# Side-chain swaps in a minibinder against an S-layer homology domain protein

Target, an S-layer homology domain-containing protein from Eubacteriales: MKRKWLSALLSGALAAALTAAPVSAASVFTGETVDEWAVERVESAIRLELMPECLEGQDLRAEMTRAEFAALTVKLYEAMSGKLAEVPKQNPFRDTQDPEVLKAYGLGFVTGLTEDTFGGEEPVTREQAAVMLTAVYQYRNEDNRKAFLLWVALYGRDNDLNDDSNLTEQQASNMLAGIYHKLDTVISSVGAKEFADDGEISDWAKNSVYFMEKNGIITGVGGDRFDPQADIQAQAALVMSVQMLQKLG

Starting binder, 65 residues: DEDLYEELASYARVIARLFDQLLEIARDEGESEEQIDLIEDSYDFFLEQAEFYFGKDGDFDFRKR

Computed backbone of the complex, before any changes:
């Protein structure tokens, strides 16, 4: 069984990590700028080149701004893709010239608060973070999007679909077969447990929130809650980025 | 290419309705919870992709579970 061999590999990797853990170098973080629970992942973020310049030397327990998160999305994209983001030719915003904000905007990871303002000093909520990180993943998976459009075109034409079409037994069998071919690369909430505060999650963020929870990238805050409207700490965003690179990169 | 966009959007709307019918058939046939969950997750995936490509114009009104 594939899951059985995968579990064995993860157990072996964990055992190796535990064997190495007693020799880990002393952290440069003293608990005054990074909480103890985040230290290992923040150090990983630095090694993985996920730390944006705007966060270097800062108190990472502080809440993250939209500009700082935009810079993080660019770092994450560059790590996942192996490509450098380019600054777009046009800056639509009156309130920023930050090249990292402009890169993130040009790649579709962030949007303005209005047509001509970015709001770089505003905080980022946990549900907004889920949407922005999902946007990085979706952009990286361009080939999966092309396959989706092709599948829609072929399925529609092969079955002469129109507004009067109904599912036949033959079409049900064909759809089940197509479903099994989609398992590799999906923005999917399969296996996610619904949070107790699901009703507080904005409709536009729900799929991203549950996709992130399912993949262990953004987890709950305890008590079966997600806390979607809470502002996100810089250290938490860095942890999420490491998790995303390791689990979806 | 406006004509291709509208063709694909039309197929996507029909396919979404067919997914809903597939779930009804699977539940009526007494399929396992695992199989129903797989269909539901594939439906959610399809809706997320369809919303991304075609939902900007507000023409998609996919049923929620």
């Amino acid at each position: 069984m594939k899951r059985k061999w995968l579990s064995a590999l993860l157990s072996g990797a964990l055992a190796a990590a535990l064997t190495a853990a007693p020799v880990s170098a002393a952290s440069v973080f003293t608990g005054e700028t990074v909480d103890e629970w985040a230290v290992e992942r923040v150090e990983s973020a630095i090694r993985l080149e996920l730390m944006p310049e705007c966060l270097e030397g800062q108190d990472l327990r502080a809440e993250m701004t939209r500009a700082e998160f935009a810079a993080l999305t660019v770092k994450l994209y560059e790590a996942m893709s192996g490509k450098l983001a380019e600054v777009p030719k046009q800056n639509p915003f009156r309130d920023t010239q930050d090249p990292e904000v402009l890169k993130a905007y040009g790649l579709g990871f962030v949007t303005g608060l209005t047509e001509d303002t970015f709001g770089g000093e505003e905080p980022v909520t946990r549900e907004q973070a889920a949407v922005m990180l999902t946007a990085v993943y979706q952009y990286r998976n361009e080939d999966n999007r092309k396959a989706f459009l092709l599948w829609v075109a072929l399925y529609g034409r092969d079955n002469d679909l129109n507004d009067d079409s109904n599912l036949t037994e033959q079409q049900a069998s064909n759809m089940l077969a197509g479903i099994y071919h989609k398992l590799d690369t999906v923005i999917s909430s399969v296996g996610a447990k619904e949070f107790a505060d699901d009703g507080e999650i904005s409709d536009w963020a729900k799929n991203s929130v549950y996709f992130m929870e399912k993949n262990g990238i953004i987890t709950g805050v305890g008590g079966d809650r997600f806390d979607p409207q809470a502002d996100i700490q810089a250290q938490a965003a860095l942890v999420m980025s490491v998790q995303m690179l390791q689990k979806l990169g | 290419d406006e004509d291709l966009y509208e063709e694909l959007a039309s197929y996507a709307r029909v396919i979404a309705r067919l997914f809903d019918q597939l779930l009804e058939i699977a539940r009526d046939e007494g399929e396992s919870e695992e199989q129903i969950d797989l269909i539901e997750d594939s439906y959610d995936f399809f809706l997320e992709q369809a919303e991304f490509y075609f939902g900007k114009d507000g023409d998609f009104d996919f049923r929620k579970r």

The site is a largely hydrophobic helical surface of the target, including Phe148, Leu149, Val152, Met175, Leu176 and Ile179. Beside it runs a loop from Leu161 to Leu167, whose middle is polar and acidic. The binder starts with helix 1 against this loop and helix 2 reaching from target Tyr180 across to Phe148 and Arg145. Every target residue discussed here is numbered above 100, and lower numbers belong to the binder.

All structures and binding outcomes here are computed predictions, not measurements. Each mutant is made from the incumbent, the best design so far, and compared with it.

## V14T, L18F, F45L and Q49I

Against the starting design, this mutant is predicted to bind worse. It alters binder Val14 and Leu18, which rest on the target loop, and Phe45 and Gln49, which meet target Val186 and Phe148. The mutant cannot be placed reliably, so no single swap can be blamed. The starting design stays.

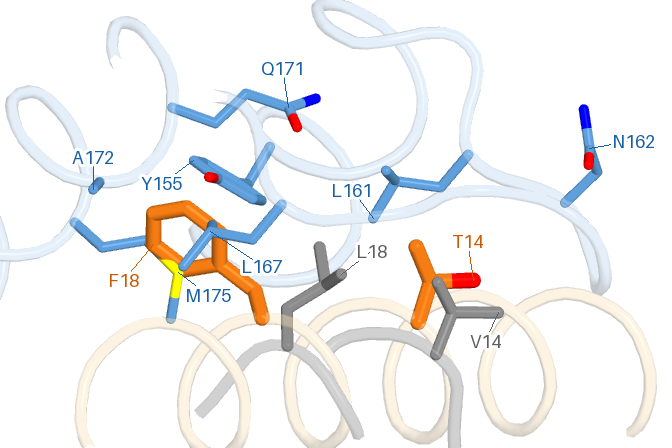
L18F and V14T laid onto the earlier pose near target Leu161, Asn162 and Met175, with old side chains gray, new ones orange and target residues blue. Dashes in these pictures mark polar contacts in a single prediction; only those that persist from model to model count as bonds in the text.

## V14I and F45L

Should V14I and F45L be adopted, the target is expected to be held more tightly. Binder Ile14 touches target Leu161 and Asn162, as valine did. Leu45 leaves the phenylalanine's partner, target Val186, for Lys182, Leu183 and Val190, while binder Phe46 picks up Ile179. Helix 2 may sit better with the smaller side chain, though the two swaps are not separated. Both carry forward.

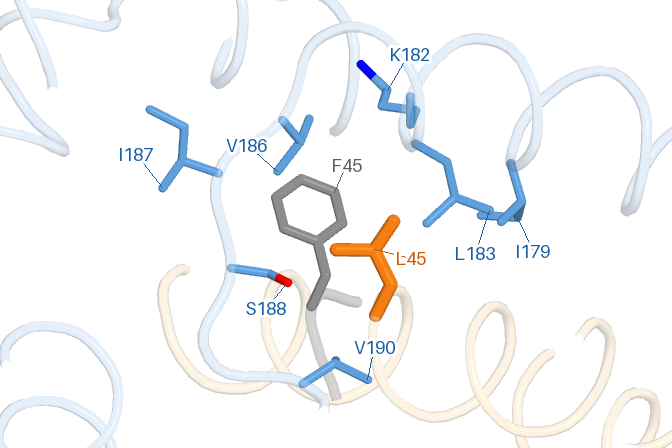
F45L among target Lys182, Leu183, Val186 and Val190.

## E7F, I14N, L45F and Q49F

This variant loses a great deal of predicted affinity. It removes the acid that pairs with target Arg157, puts a polar group beside Leu161, undoes the swap at binder position 45 and discards an amide that hydrogen-bonds to target Asn144. Any of these could hurt, and there is no trustworthy pose to tell them apart.

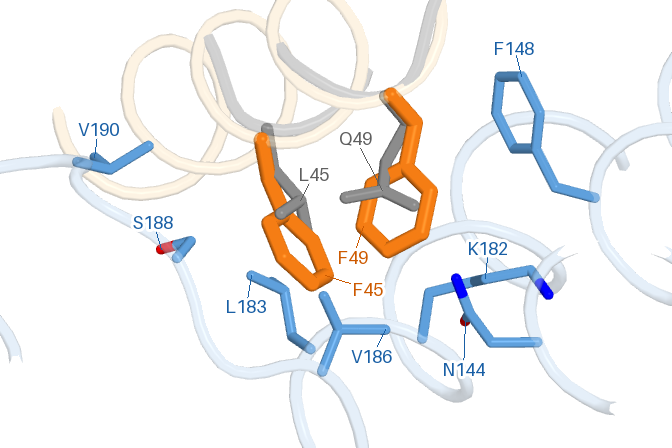
L45F and Q49F laid onto the earlier pose near target Asn144, Phe148 and Leu183.

## L18K

Compared with the incumbent, L18K gives weaker modelled binding. Binder Leu18 lies against target Asn166, Leu167 and Met175. The lysine keeps Leu167, reaches Leu161 and hydrogen-bonds to the backbone of Asn162 and Ser165, but lets go of Met175. Binder Gln21 also loses its hydrogen bond to Asn166, as do Gln49 and Tyr53 theirs to Asn144. In this setting the new bonds apparently do not repay the losses, and Leu18 stays.

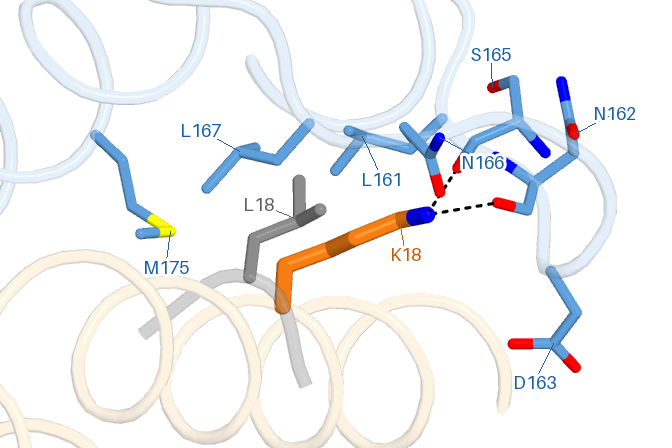
L18K beside target Asn162, Ser165, Leu167 and Met175.

## Q49F

With Q49F adopted, the target would be held more weakly, by prediction. Binder Gln49 touches target Phe148 and hydrogen-bonds to Asn144. The ring spreads over Arg145, Phe148, Leu183 and Val186 but cannot make that bond, and binder Asp44 and Glu48 lose their packing against Val190 and Ser188. A slender polar side chain seems to suit this position better than extra hydrophobic surface.

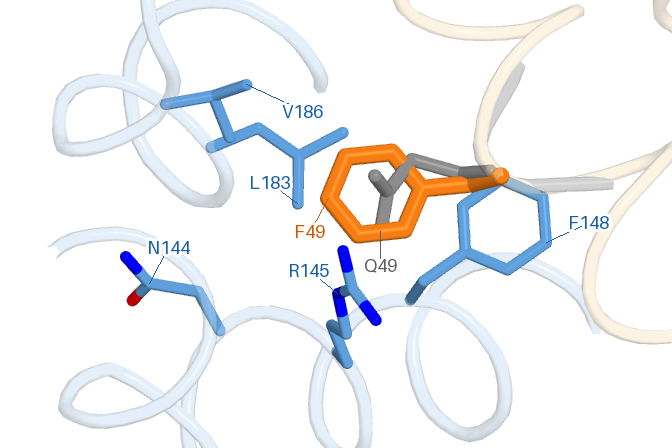
Q49F near target Asn144, Phe148 and Leu183, with the old binder laid onto the new pose.

## F54W

The F54W variant suffers a large loss of predicted affinity. Binder Phe54 sits against target Phe148 and Leu149. The larger indole may not fit there, but that is a guess, since the mutant finds no dependable placement.

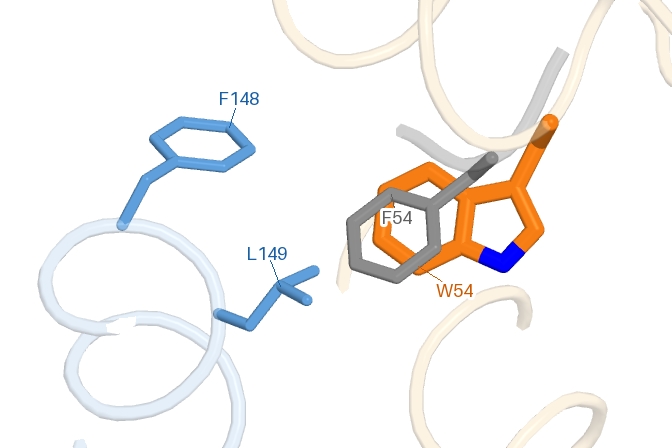
F54W beside target Phe148 and Leu149.

## F52E

Relative to the incumbent, F52E is computed to bind far worse. In this pose binder Phe52 lies against target Thr134, Gln138 and Phe211. Replacing an engaged aromatic ring with a carboxylate plausibly costs both packing and hydration, although the mutant gives no convincing complex to inspect. The incumbent still carries only V14I and F45L.

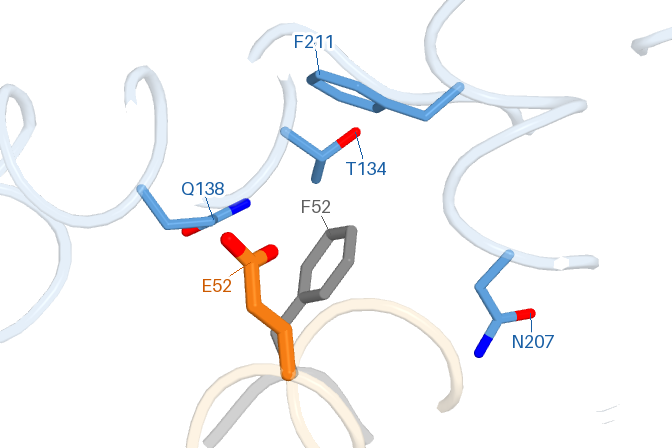
F52E laid onto the earlier pose near target Thr134, Gln138 and Phe211.

## L4E, I15M, L38F and S42A

Should these swaps be adopted, the predicted hold on the target tightens. Binder Met15 keeps the isoleucine's contact with target Leu161 and trades Trp151 and Tyr155 for Val152, Gly156 and Met175. Phe38 covers Ile179, Tyr180 and Leu183, where leucine reached only Tyr180. Ala42 rests on Phe148, whereas serine only grazed Ile179 and Leu183. Position 4 makes no lasting contact either way.

The pose shifts too, bringing binder Phe19 onto target Phe148. A better fit to the hydrophobic surface is the likely reason for the gain, but no one swap can claim it. All four enter the incumbent.

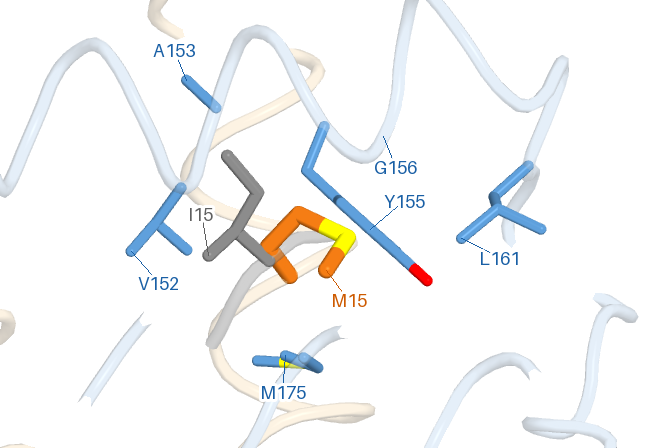
I15M among target Val152, Gly156, Leu161 and Met175, with the old binder laid onto the new pose.

## E4L

The E4L variant keeps about the same predicted affinity. Neither side chain at binder position 4 engages the target steadily. This reversal suggests that the preceding gain comes from somewhere among positions 15, 38 and 42. Glu4 stays.

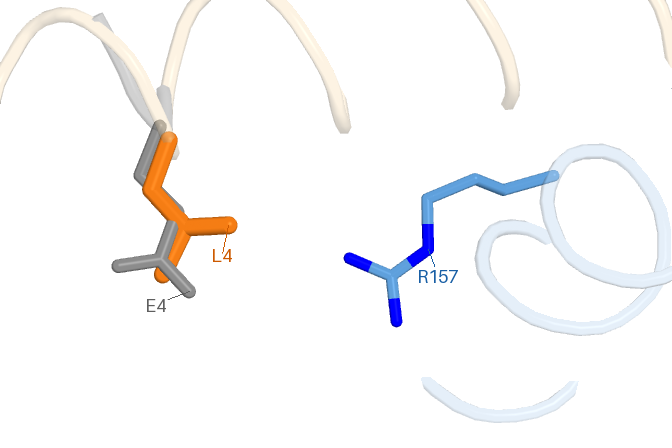
E4L with target Arg157, the old binder laid onto the new pose.

## D41E, A42D, L45I and F54H

Set against the incumbent, this mutant is predicted to bind far worse. Binder Asp41 has no regular partner, but Ala42 and Leu45 both touch target Phe148, and Phe54 touches Leu149. A charge at 42 and a more polar ring at 54 look ill-suited to that patch. With no reliable pose, the blame cannot be divided.

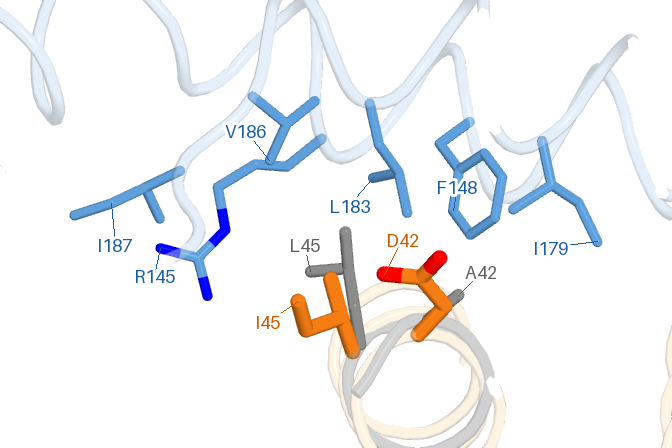
L45I and A42D laid onto the earlier pose near target Arg145, Phe148 and Leu183.

## Q49I

Should Q49I be adopted, the target is expected to be held far more weakly. Binder Gln49 now lies against target Arg145 and Leu149, and the isoleucine mutant settles into no clear position. As with phenylalanine, losing the amide may be the trouble, and branching close to the backbone could add to it.

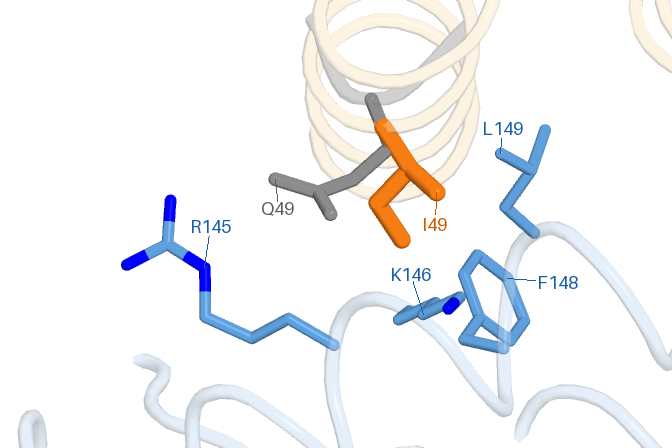
Q49I laid onto the earlier pose near target Arg145, Phe148 and Leu149.

## L18K on the current incumbent

The L18K variant now gains predicted affinity and becomes the incumbent. Binder Leu18 touches target Leu161, Asn166 and Leu167. The lysine again hydrogen-bonds to the backbone of Asn162 and Ser165, but this time it lies along Met175 as well as Leu161 and Leu167. Binder Gln21 and Ile25 gain contact with Leu167, and Phe38 with Leu176, although Arg17 gives up its backbone bonds to Asn162 and Asp163.

Earlier this swap cost the Met175 contact, and here it adds it. The shifted pose probably lets lysine use its hydrocarbon stem and its charged tip together.

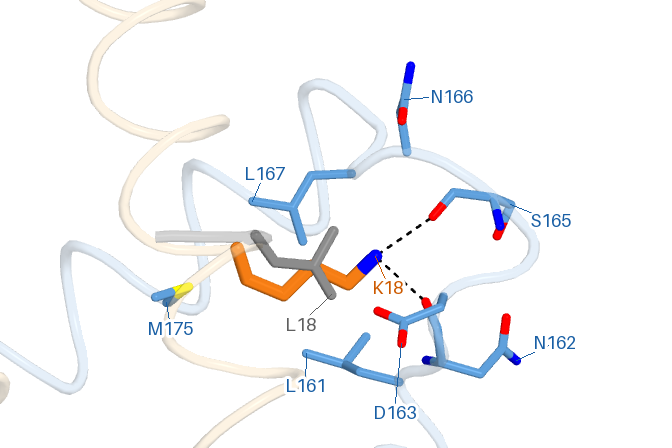
L18K among target Leu161, Asn162, Ser165, Leu167 and Met175.

## L45R and Q49Y

Next to the incumbent, this pair gives far worse modelled binding. Binder position 45 leaves target Arg145 and Phe148 for Ile179 and Tyr180, bringing the arginine's positive charge near Lys214. Position 49 moves from Arg145 and Leu149 to Phe148, Ile179, Leu183 and Val186. The whole binder shifts, and its Met15 loses Met175. Charge repulsion and the displaced fit may both contribute, and neither swap is kept.

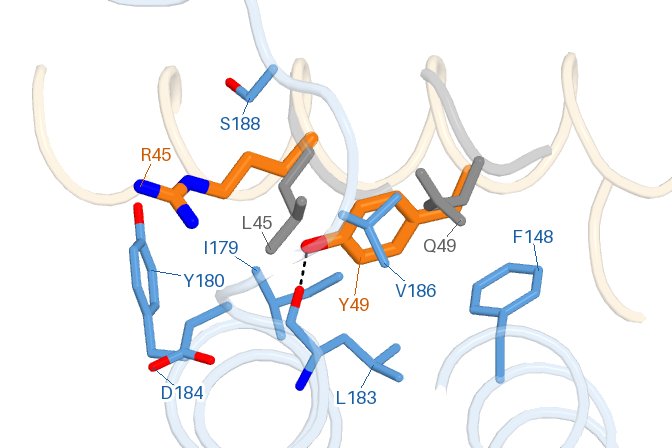
Q49Y and L45R near target Phe148, Ile179, Tyr180 and Leu183, with the old binder laid onto the new pose.

## F52E on the current incumbent

If F52E is adopted now, the target is predicted to be held more tightly. Binder Phe52 no longer has a steady partner, so there is little packing to lose. Glu52 only brushes target Arg145, though an acid near that arginine may be favorable. Elsewhere, binder Arg17 gains a salt bridge to Asp164 and Tyr11 reaches Asn162, while Glu7 loses its bridge to Arg157. The benefit may therefore be partly indirect. The swap carries forward.

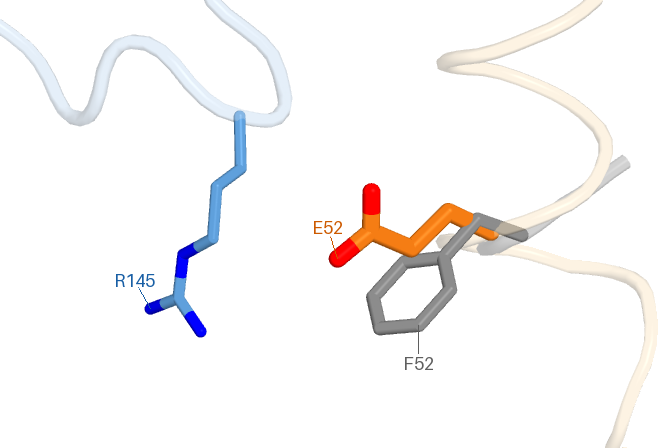
F52E beside target Arg145, with the old binder laid onto the new pose.

## K18R and E31D

This variant loses much of its predicted affinity. Binder Arg18 retains most of what the lysine does in the incumbent: a salt bridge to target Asp163, backbone bonds to Asp163 and Ser165, and contact with Leu167 and Met175. Position 31, in a binder loop, has no steady partner before or after. Binder Gln49 loses a bond to the backbone of Ala147, but the contacts do not really explain so large a drop.

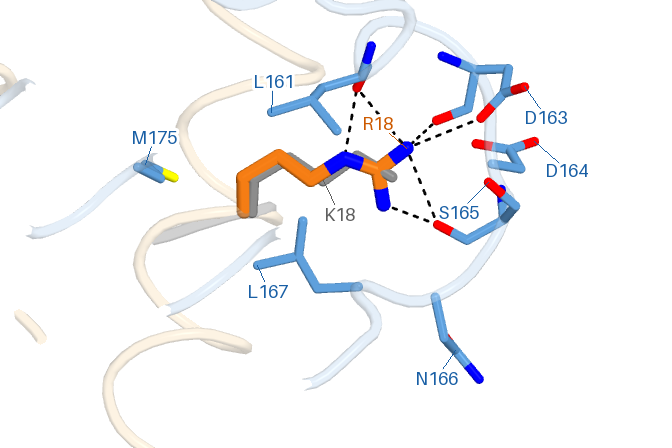
K18R beside target Asp163, Ser165, Leu167 and Met175.

## Y11S

Against the incumbent, Y11S is computed to bind far worse. Binder Tyr11 spans target Ala153, Arg157 and Asn162. Serine keeps Ala153 and hydrogen-bonds to Asn162 but no longer reaches Arg157, and binder Gln49 exchanges its backbone bonds to Asn144 and Ala147 for a bond to Arg145. A small hydroxyl side chain apparently cannot replace the ring's broad surface, and Tyr11 stays.

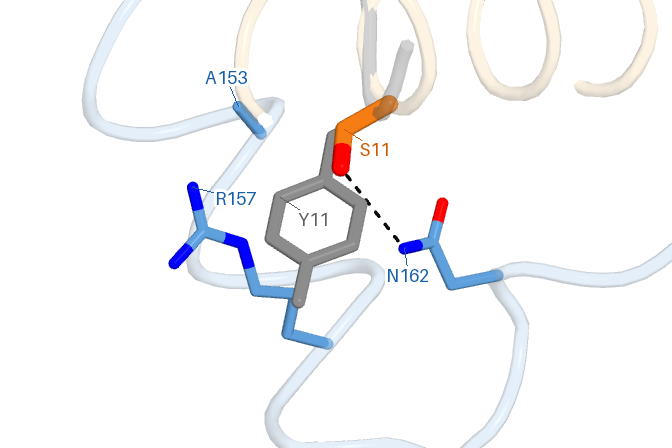
Y11S beside target Ala153, Arg157 and Asn162.

## The resulting design

The best design carries L4E, V14I, I15M, L18K, L38F, S42A, F45L and F52E, and is predicted to bind far better than the start.

Its sequence: DEDEYEELASYARIMARKFDQLLEIARDEGESEEQIDFIEDAYDLFLEQAEEYFGKDGDFDFRKR

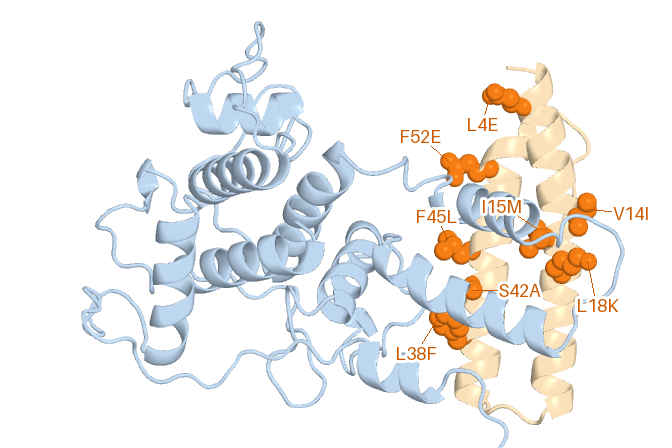
The whole final complex, with the target pale blue, the binder pale orange and side chains that differ from the start as orange spheres.

## What this target wants

The predictions favor a hydrophobic binder face with polar groups placed to meet the target's backbone. On helix 1, Met15, Phe19 and Leu22 gather around target Met175, and position 11 does much better with tyrosine than with serine. Along the target loop, binder Ile14 supplies packing, Arg17 pairs with Asp164 and Gln21 bonds to Asn166. Lys18 binds Asp163 and the loop backbone, and is favored in the pose where it also reaches Met175.

On helix 2, the favored design has an aromatic ring at 38 against target Ile179, Tyr180 and Leu183. Alanine at 42, leucine at 45 and phenylalanines at 46 and 54 cover the patch formed by target Phe148 and Leu149. Position 49 is best left as glutamine, which ends up hydrogen-bonded to the target backbone between Asn144 and Leu149.

The predictions argue against hydrophobic or aromatic replacements at 49 and tryptophan at 54. Charges at 42 or 45 and arginine at 18 also look unfavorable, though they appear only alongside other swaps. Glutamate at 52 is favored only once the ring it replaces has lost its partners, so a swap rejected in one pose deserves another look when the binder moves.